The target was a VapC family toxin of a type II toxin-antitoxin system, from the DPANN group.

Target sequence: MGYLIDTSILIEIENNNHRIIEEIEKLRHSAETNLFISIFNFCEIYYGAINKNEKNKSKTVERLNEYDLLNTTQKTGKIFCELLCELKKAGKLIPYFDLFIAAIAVENNLTLITGDNHFRNISRLHQVILTI

Starting minibinder sequence: MSDDEQLEMLIEVIREYPYLSQRERRIEIDYIRERFRRGYSIEELRFSLPVTLAIAKALYDAGISGERRNGN

Here is the predicted structure of the unmutated complex.
Amino acid sequence: MGYLIDTSILIEIENNNHRIIEEIEKLRHSAETNLFISIFNFCEIYYGAINKNEKNKSKTVERLNEYDLLNTTQKTGKIFCELLCELKKAGKLIPYFDLFIAAIAVENNLTLITGDNHFRNISRLHQVILTI
Amino acid sequence: MSDDEQLEMLIEVIREYPYLSQRERRIEIDYIRERFRRGYSIEELRFSLPVTLAIAKALYDAGISGERRNGN
């Protein structure tokens, strides 16, 4: 049982949202593996920090290193295309950036933890949507 | 320039992007506004938007996404 943590949740943790921090710690205790983030989540957070001073960049990397990082593979691309076709047929498209994150979660049999309701459109995706 | 003004500039990029359908534009605009509301910084949005647009162009070029012709 493993979890992929979305950027929306990482932001809440950075902002010391106690309720979200408690939820994530519960997941950490129940997980058989470390918690994951995708390369997209990593880049998004790191890019937001890149113009900060060196101390802030270092802290951002240190916090992100608490997660195991998942890259894309050819299989990620195949799953992305499958999900895209399914969502187009159903009239339930979601933003493409989110769809790639979902494809990584599906590829690795991970449950996505997110604050974004858009992911409900993806029936193949195991997910937990936390309110802000 | 304020963050609100920078957000509107990013939204205008989506509005003018030729490789998105009308529906895709609406989805992407709603997404970027919601992420801003949820506390994403402008720089985080500046990372993800070009990635989304590149994906959209690739799908458009492949004939998979976005209507190649608008029905009027």

All structures and changes in binding described here were computed, and none was checked by experiment.

## Candidate 1: E24D

Binding was evaluated for E24D, which was predicted to hurt it badly. On the binder's second helix, E24 had rested against target Y96 and hydrogen-bonded to it. With aspartate, no reliable bound arrangement emerged. The charge was the same and the side chain one carbon shorter, which suggested that reach mattered here. The starting design remained the template, the best design so far.

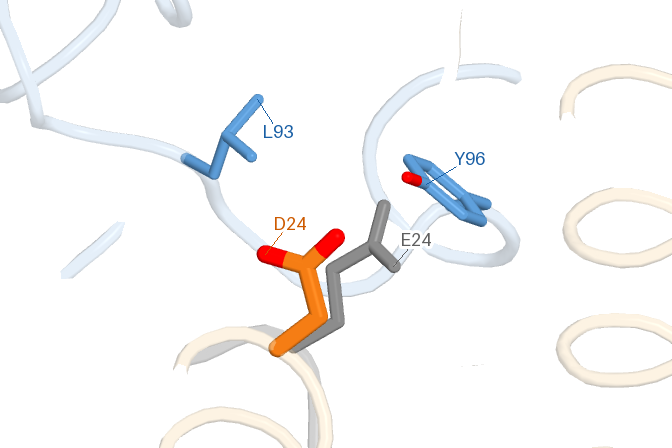
E24D beside target L93 and Y96, with the old side chain in gray, the new one in orange and target residues in blue. In every panel, a dashed line is a polar contact in that particular model; the text follows the consensus of the predictions, so the two can differ.

## Candidate 2: E43L

With E43L, recognition of the target was expected to continue essentially unaltered. Binder E43, on the third helix, had only grazed target Y47, G48 and N51, whereas leucine settled against Y47 and G48. A little more nonpolar contact at this edge apparently counted for little, and the substitution was not kept.

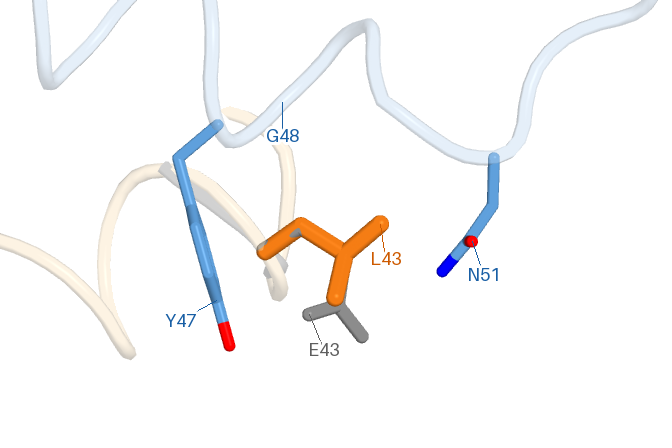
E43L with target Y47, G48 and N51.

## Candidate 3: Y40S

The predicted effect of Y40S on binding was negative. From the loop between the binder's second and third helices, Y40 had covered target T7, S8, I11 and E44 and hydrogen-bonded to the S8 backbone. Serine merely brushed I11, probably because it kept a hydroxyl without the ring that supplied surface and reach. Binder E43 gained contact with target N51, but the template kept its tyrosine.

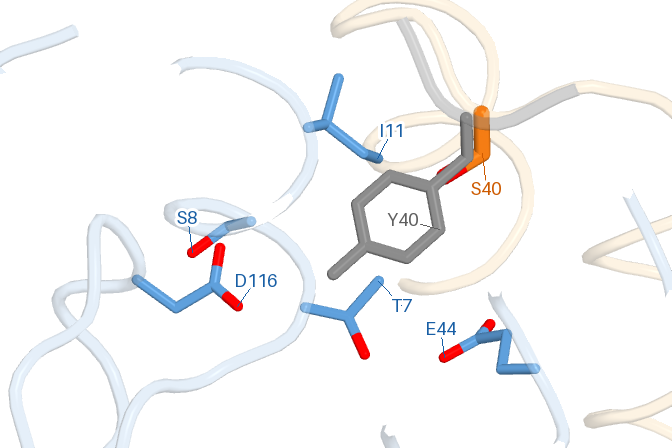
Y40S with target T7, S8, I11 and E44.

## Candidate 4: E24R

Modelled binding to the target under E24R was improved. Arginine gave up the glutamate's hydrogen bond to target Y96 but still lay against that residue, and it added packing on target L93 and a hydrogen bond to the I94 backbone. Its long chain and donor-rich tip plausibly suited this mix of nonpolar side chains and exposed backbone.

Elsewhere, binder R23 picked up target L93, binder Y31 and R35 reached target F97, and binder I27 lost touch with target I94. This candidate became the template.

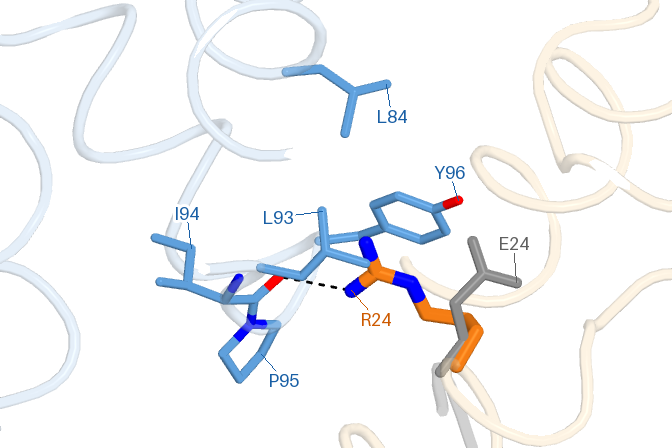
E24R with target L93, I94, P95 and Y96.

## Candidate 5: E43W

Next came E43W. Relative to the template, predicted affinity was sharply lowered. Binder E43 had been lying against target Y47 and N51, and the tryptophan variant could not be placed on the target with any certainty. Leucine had been tolerated earlier, so bulk may have been awkward in this particular background, but the contacts did not establish a cause. The template was unchanged.

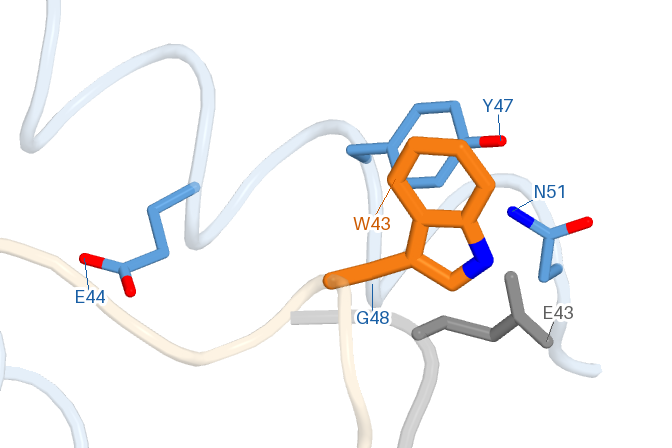
E43W laid onto the template's pose, with target E44, Y47, G48 and N51.

## Candidate 6: I27L

Binding was computed for I27L, which neither helped nor hurt appreciably. On the second helix, binder I27 had packed against target L93 and P95. Leucine held those contacts and added I94, while binder Y31 slipped off target F97. Either branched hydrocarbon seemed to suit this nonpolar patch, and isoleucine stayed.

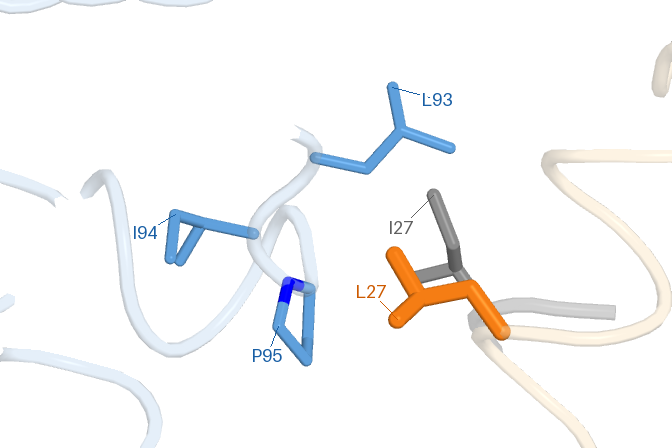
I27L with target L93, I94 and P95.

## Candidate 7: R38D

With R38D, recognition was predicted to carry on much as before. At the end of the second helix, binder R38 had formed a salt bridge with target D116 and a hydrogen bond to the G115 backbone. Aspartate lost both and only skimmed target E12 and I132.

Meanwhile, binder E34 gained a hydrogen bond to target H118, and binder S48 packed against target E44. These may have compensated, or the arginine's contacts may have been worth little to begin with. R38D was not carried forward.

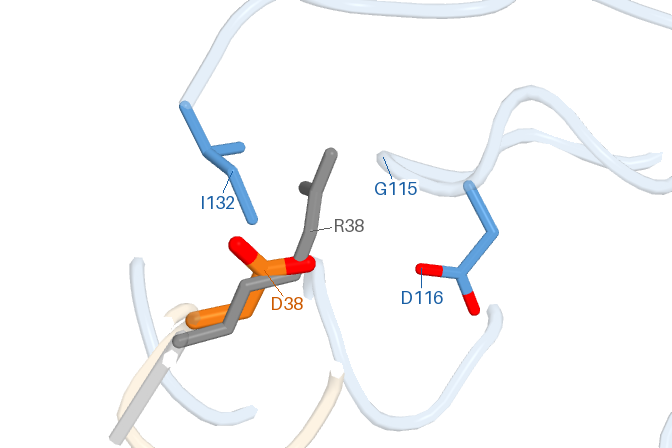
R38D with target G115, D116 and I132.

## Candidate 8: F47K

The computed effect of F47K on binding was strongly negative. From the third helix, binder F47 had nestled among target C43, E44, Y47 and F97. The lysine variant gave no trustworthy complex and was dropped. Although lysine could in principle pair with target E44, it probably failed to replace the ring's broad surface and put a charge where shedding water was costly.

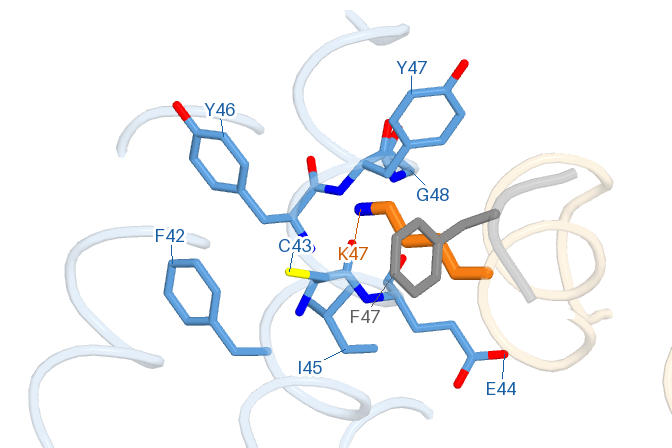
F47K laid onto the template's pose, with target C43, E44, Y47 and their neighbours.

## Candidate 9: S48H

Predicted binding under S48H was impaired. Binder S48, on the third helix, had hydrogen-bonded to target E44 and touched target F97. Histidine kept only the F97 contact, and binder Y31 and R35 both lost theirs with that ring. The larger side chain likely crowded a junction where a small hydroxyl fitted, and serine was retained.

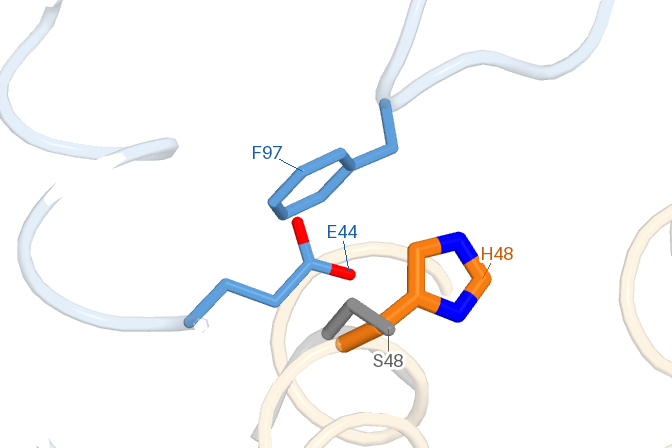
S48H with target E44 and F97.

## Candidate 10: R35W + E43Q + L59I

This candidate combined R35W + E43Q + L59I. Its expected affinity fell far below the template's, and it was set aside. Binder R35 had formed a salt bridge with target E44 and leaned on F97, binder E43 had met target Y47 and N51, and binder L59 had sat against target F80, L84 and Y96. The variant had no well-defined binding mode, and this result alone could not apportion the loss among the substitutions.

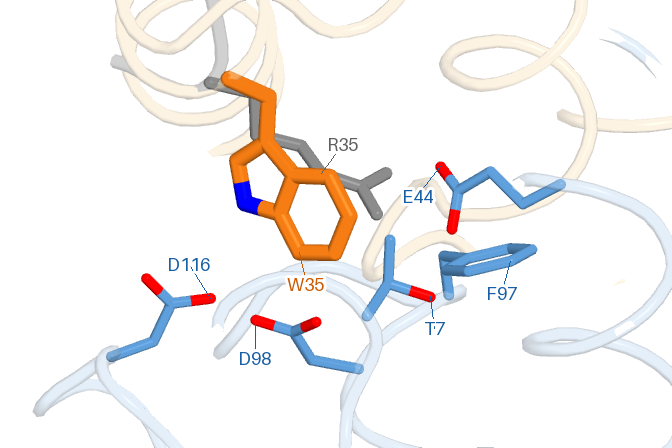
R35W from this candidate laid onto the template's pose, with target E44, F97, D98 and D116.

## Candidate 11: I27K

Binding was modelled for I27K, which hurt it severely. The packing of binder I27 on target L93 and P95 gave way to an uncertain placement of the binder. Together with the tolerated leucine, this suggested that the patch accepted a change of shape more readily than a charged group. The template kept I27.

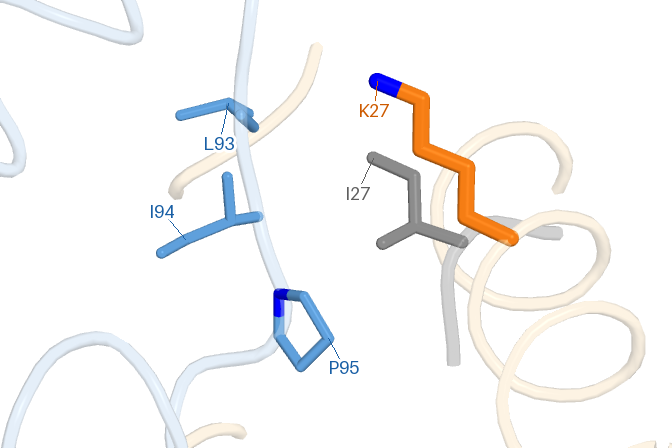
I27K with target L93, I94 and P95.

## Candidate 12: R24K + E28D + R38K

With R24K + E28D + R38K, recognition was predicted to deteriorate greatly. Binder R24, E28 and R38 had hydrogen-bonded to the target backbone at I94, Y96 and G115, respectively, and no dependable complex was found once they were replaced.

Every charge was conserved, so the length or hydrogen-bonding geometry of at least one side chain probably mattered. Aspartate is shorter than glutamate, and lysine lacks arginine's flat array of donors. No single substitution could be blamed, and the combination was discarded.

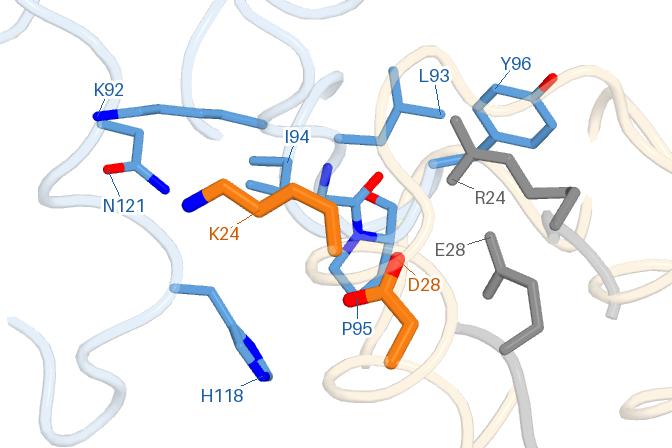
R24K and E28D laid onto the template's pose, with target L93, I94, P95 and Y96.

## Candidate 13: E44Q

The predicted effect of E44Q on binding was positive. Binder E44, on the third helix, had rested against the target's own E44, and glutamine made the same contact. The contacts therefore did not explain the gain. A reasonable inference was that a neutral amide of similar size relieved repulsion between the carboxylates. E44Q joined E24R in the template.

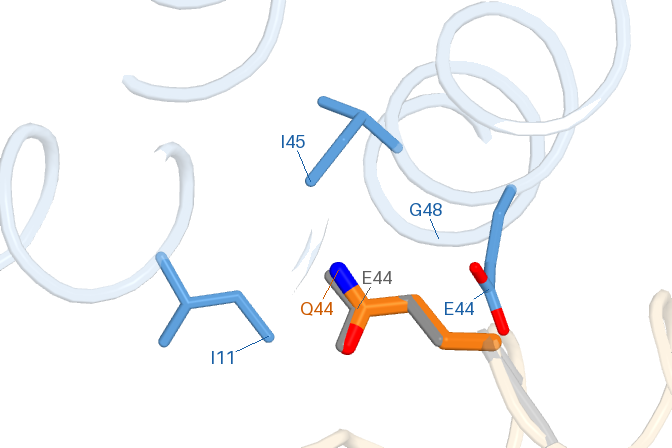
Binder E44Q with target I11, E44, I45 and G48.

## Candidate 14: R24W + Y31N + I64Q

Computed binding under R24W + Y31N + I64Q was heavily impaired. Binder R24 had engaged target I94 and Y96, while binder Y31 had spanned target P95, F97, D98 and H118 and hydrogen-bonded to D98. Binder I64, in the loop after the third helix, had bonded through its backbone to target K88.

The variant found no convincing position and was not kept. Losing the arginine's donors or the tyrosine's ring could each have been costly, but the effects were not separated.

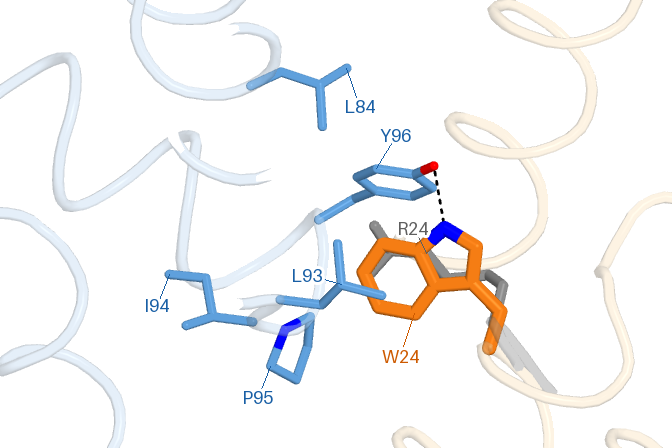
R24W with target L84, L93, I94, P95 and Y96.

## Candidate 15: R35W

Here R35W was made alone. Relative to the template, predicted affinity was greatly lowered. Binder R35, on the second helix, had paired with target E44, and with tryptophan the bound geometry became unreliable. A bulky neutral ring presumably could not stand in for a positive charge facing that acid. R35W might thus have sufficed to sink candidate 10, although that did not clear its partners there. Arginine stayed.

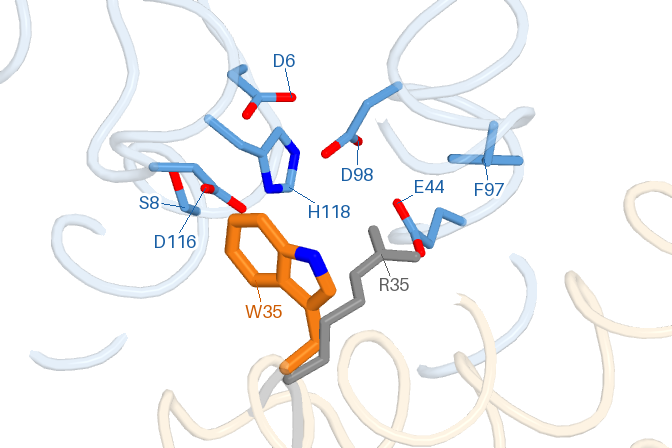
R35W laid onto the template's pose, with target E44, F97, D98 and D116.

## Candidate 16: M9G + R38K + E43W

Binding was evaluated for M9G + R38K + E43W, which was predicted to help. Position 9, on the binder's first helix, had no lasting target contact before or after. Binder K38 preserved the hydrogen bond to the target G115 backbone, and binder W43 packed on target N51 where glutamate had made only glancing contacts. Binder F47 lost its contact with target F97.

E43W alone had been very damaging in candidate 5, so its effect apparently depended on context, perhaps on the neighbouring E44Q or on the accompanying substitutions. The contacts did not explain the reversal, and no one substitution could take the credit. All three entered the template.

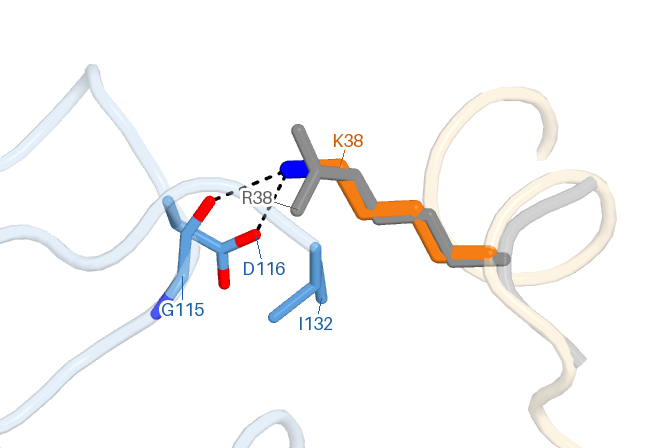
R38K with target G115, D116 and I132.

## Candidate 17: T52S

With T52S, recognition was expected to deteriorate markedly. Binder T52, on the third helix, had packed against target Y96, whereas serine hydrogen-bonded to the target F97 backbone instead.

Binder E28 lost its hydrogen bond to the target Y96 backbone, and binder Y31 lost its bond to target D98. Binder R35 switched its salt bridge from target E44 to D116, and binder F47 regained target F97. The threonine's methyl group may have helped keep the helices seated for the original polar contacts. T52 was retained.

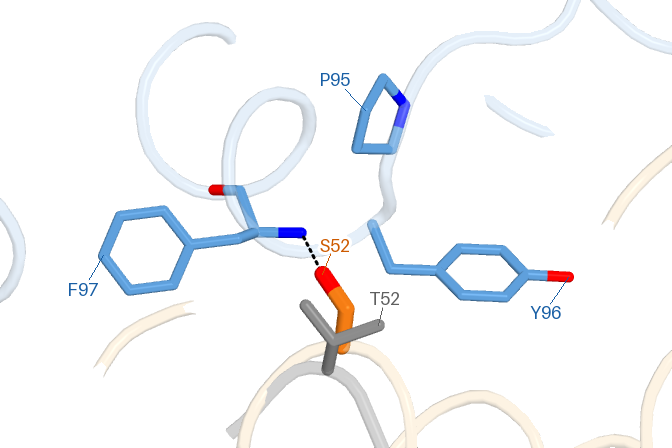
T52S with target P95, Y96 and F97.

## Candidate 18: D3V

The modelled effect of D3V on binding was roughly neutral. Neither aspartate nor valine at this first-helix position made sustained contact with the target. A backbone hydrogen bond from binder I64 to target K88 reappeared without evident benefit, and the template stayed as it was.

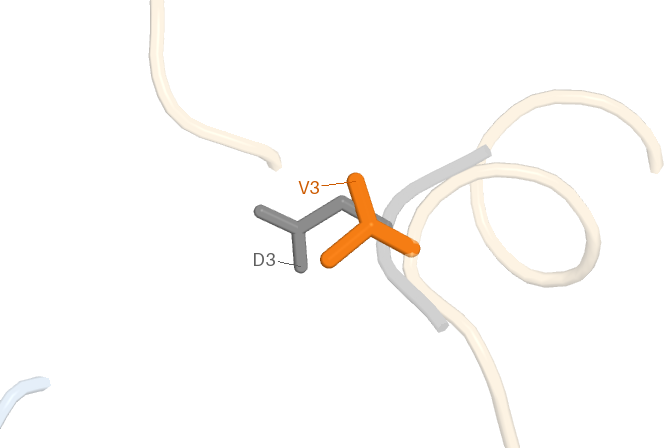
D3V on the binder, with no target residue close enough to be drawn.

## The overall best design and what the target favored

Candidate 16 was the best design, carrying M9G + E24R + R38K + E43W + E44Q. It was predicted to bind far better than the starting design, and its interface was modelled with confidence.

Final sequence: MSDDEQLEGLIEVIREYPYLSQRRRRIEIDYIRERFRKGYSIWQLRFSLPVTLAIAKALYDAGISGERRNGN

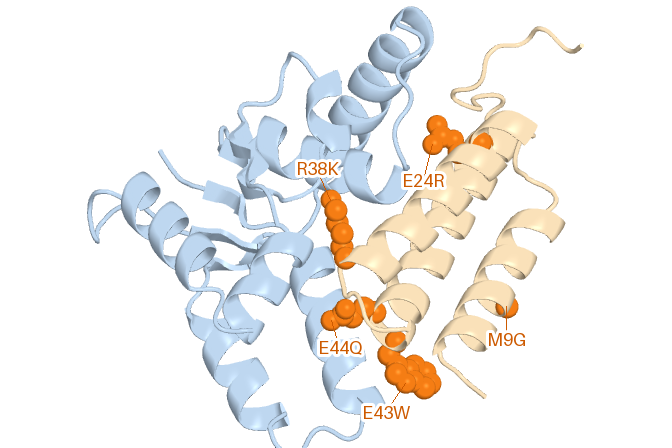
The final complex, with the target in pale blue, the binder in pale orange and side chains that differ from the start as orange spheres.

The binder's second and third helices and their connecting loop carried the interface. Facing the target stretch from L93 to F97, the predictions favored a long hydrogen-bond donor, arginine, at binder position 24, isoleucine or leucine at 27, and threonine at 52. Binder R23, E28, Y31, V51, I55, A56 and L59 also contacted this region, but none was varied alone, so their preferences remained open.

Around target E44, the predictions favored a positive partner at binder position 35, a neutral amide over an acid at 44, and a small hydroxyl at 48, flanked by aromatic rings at 40 and 47. Q44 made no steady contact in the final model, so its benefit may have come simply from removing a charge. Binder positions 3 and 38 were more forgiving, and tryptophan at 43 depended on its background.

The predictions argued against putting lysine at the binder's nonpolar positions 27 and 47, shortening the side chains at 24, 40 or 52, and placing rings at 35 or 48. Near target Y96, even the loss of one carbon could cause a large drop in predicted binding.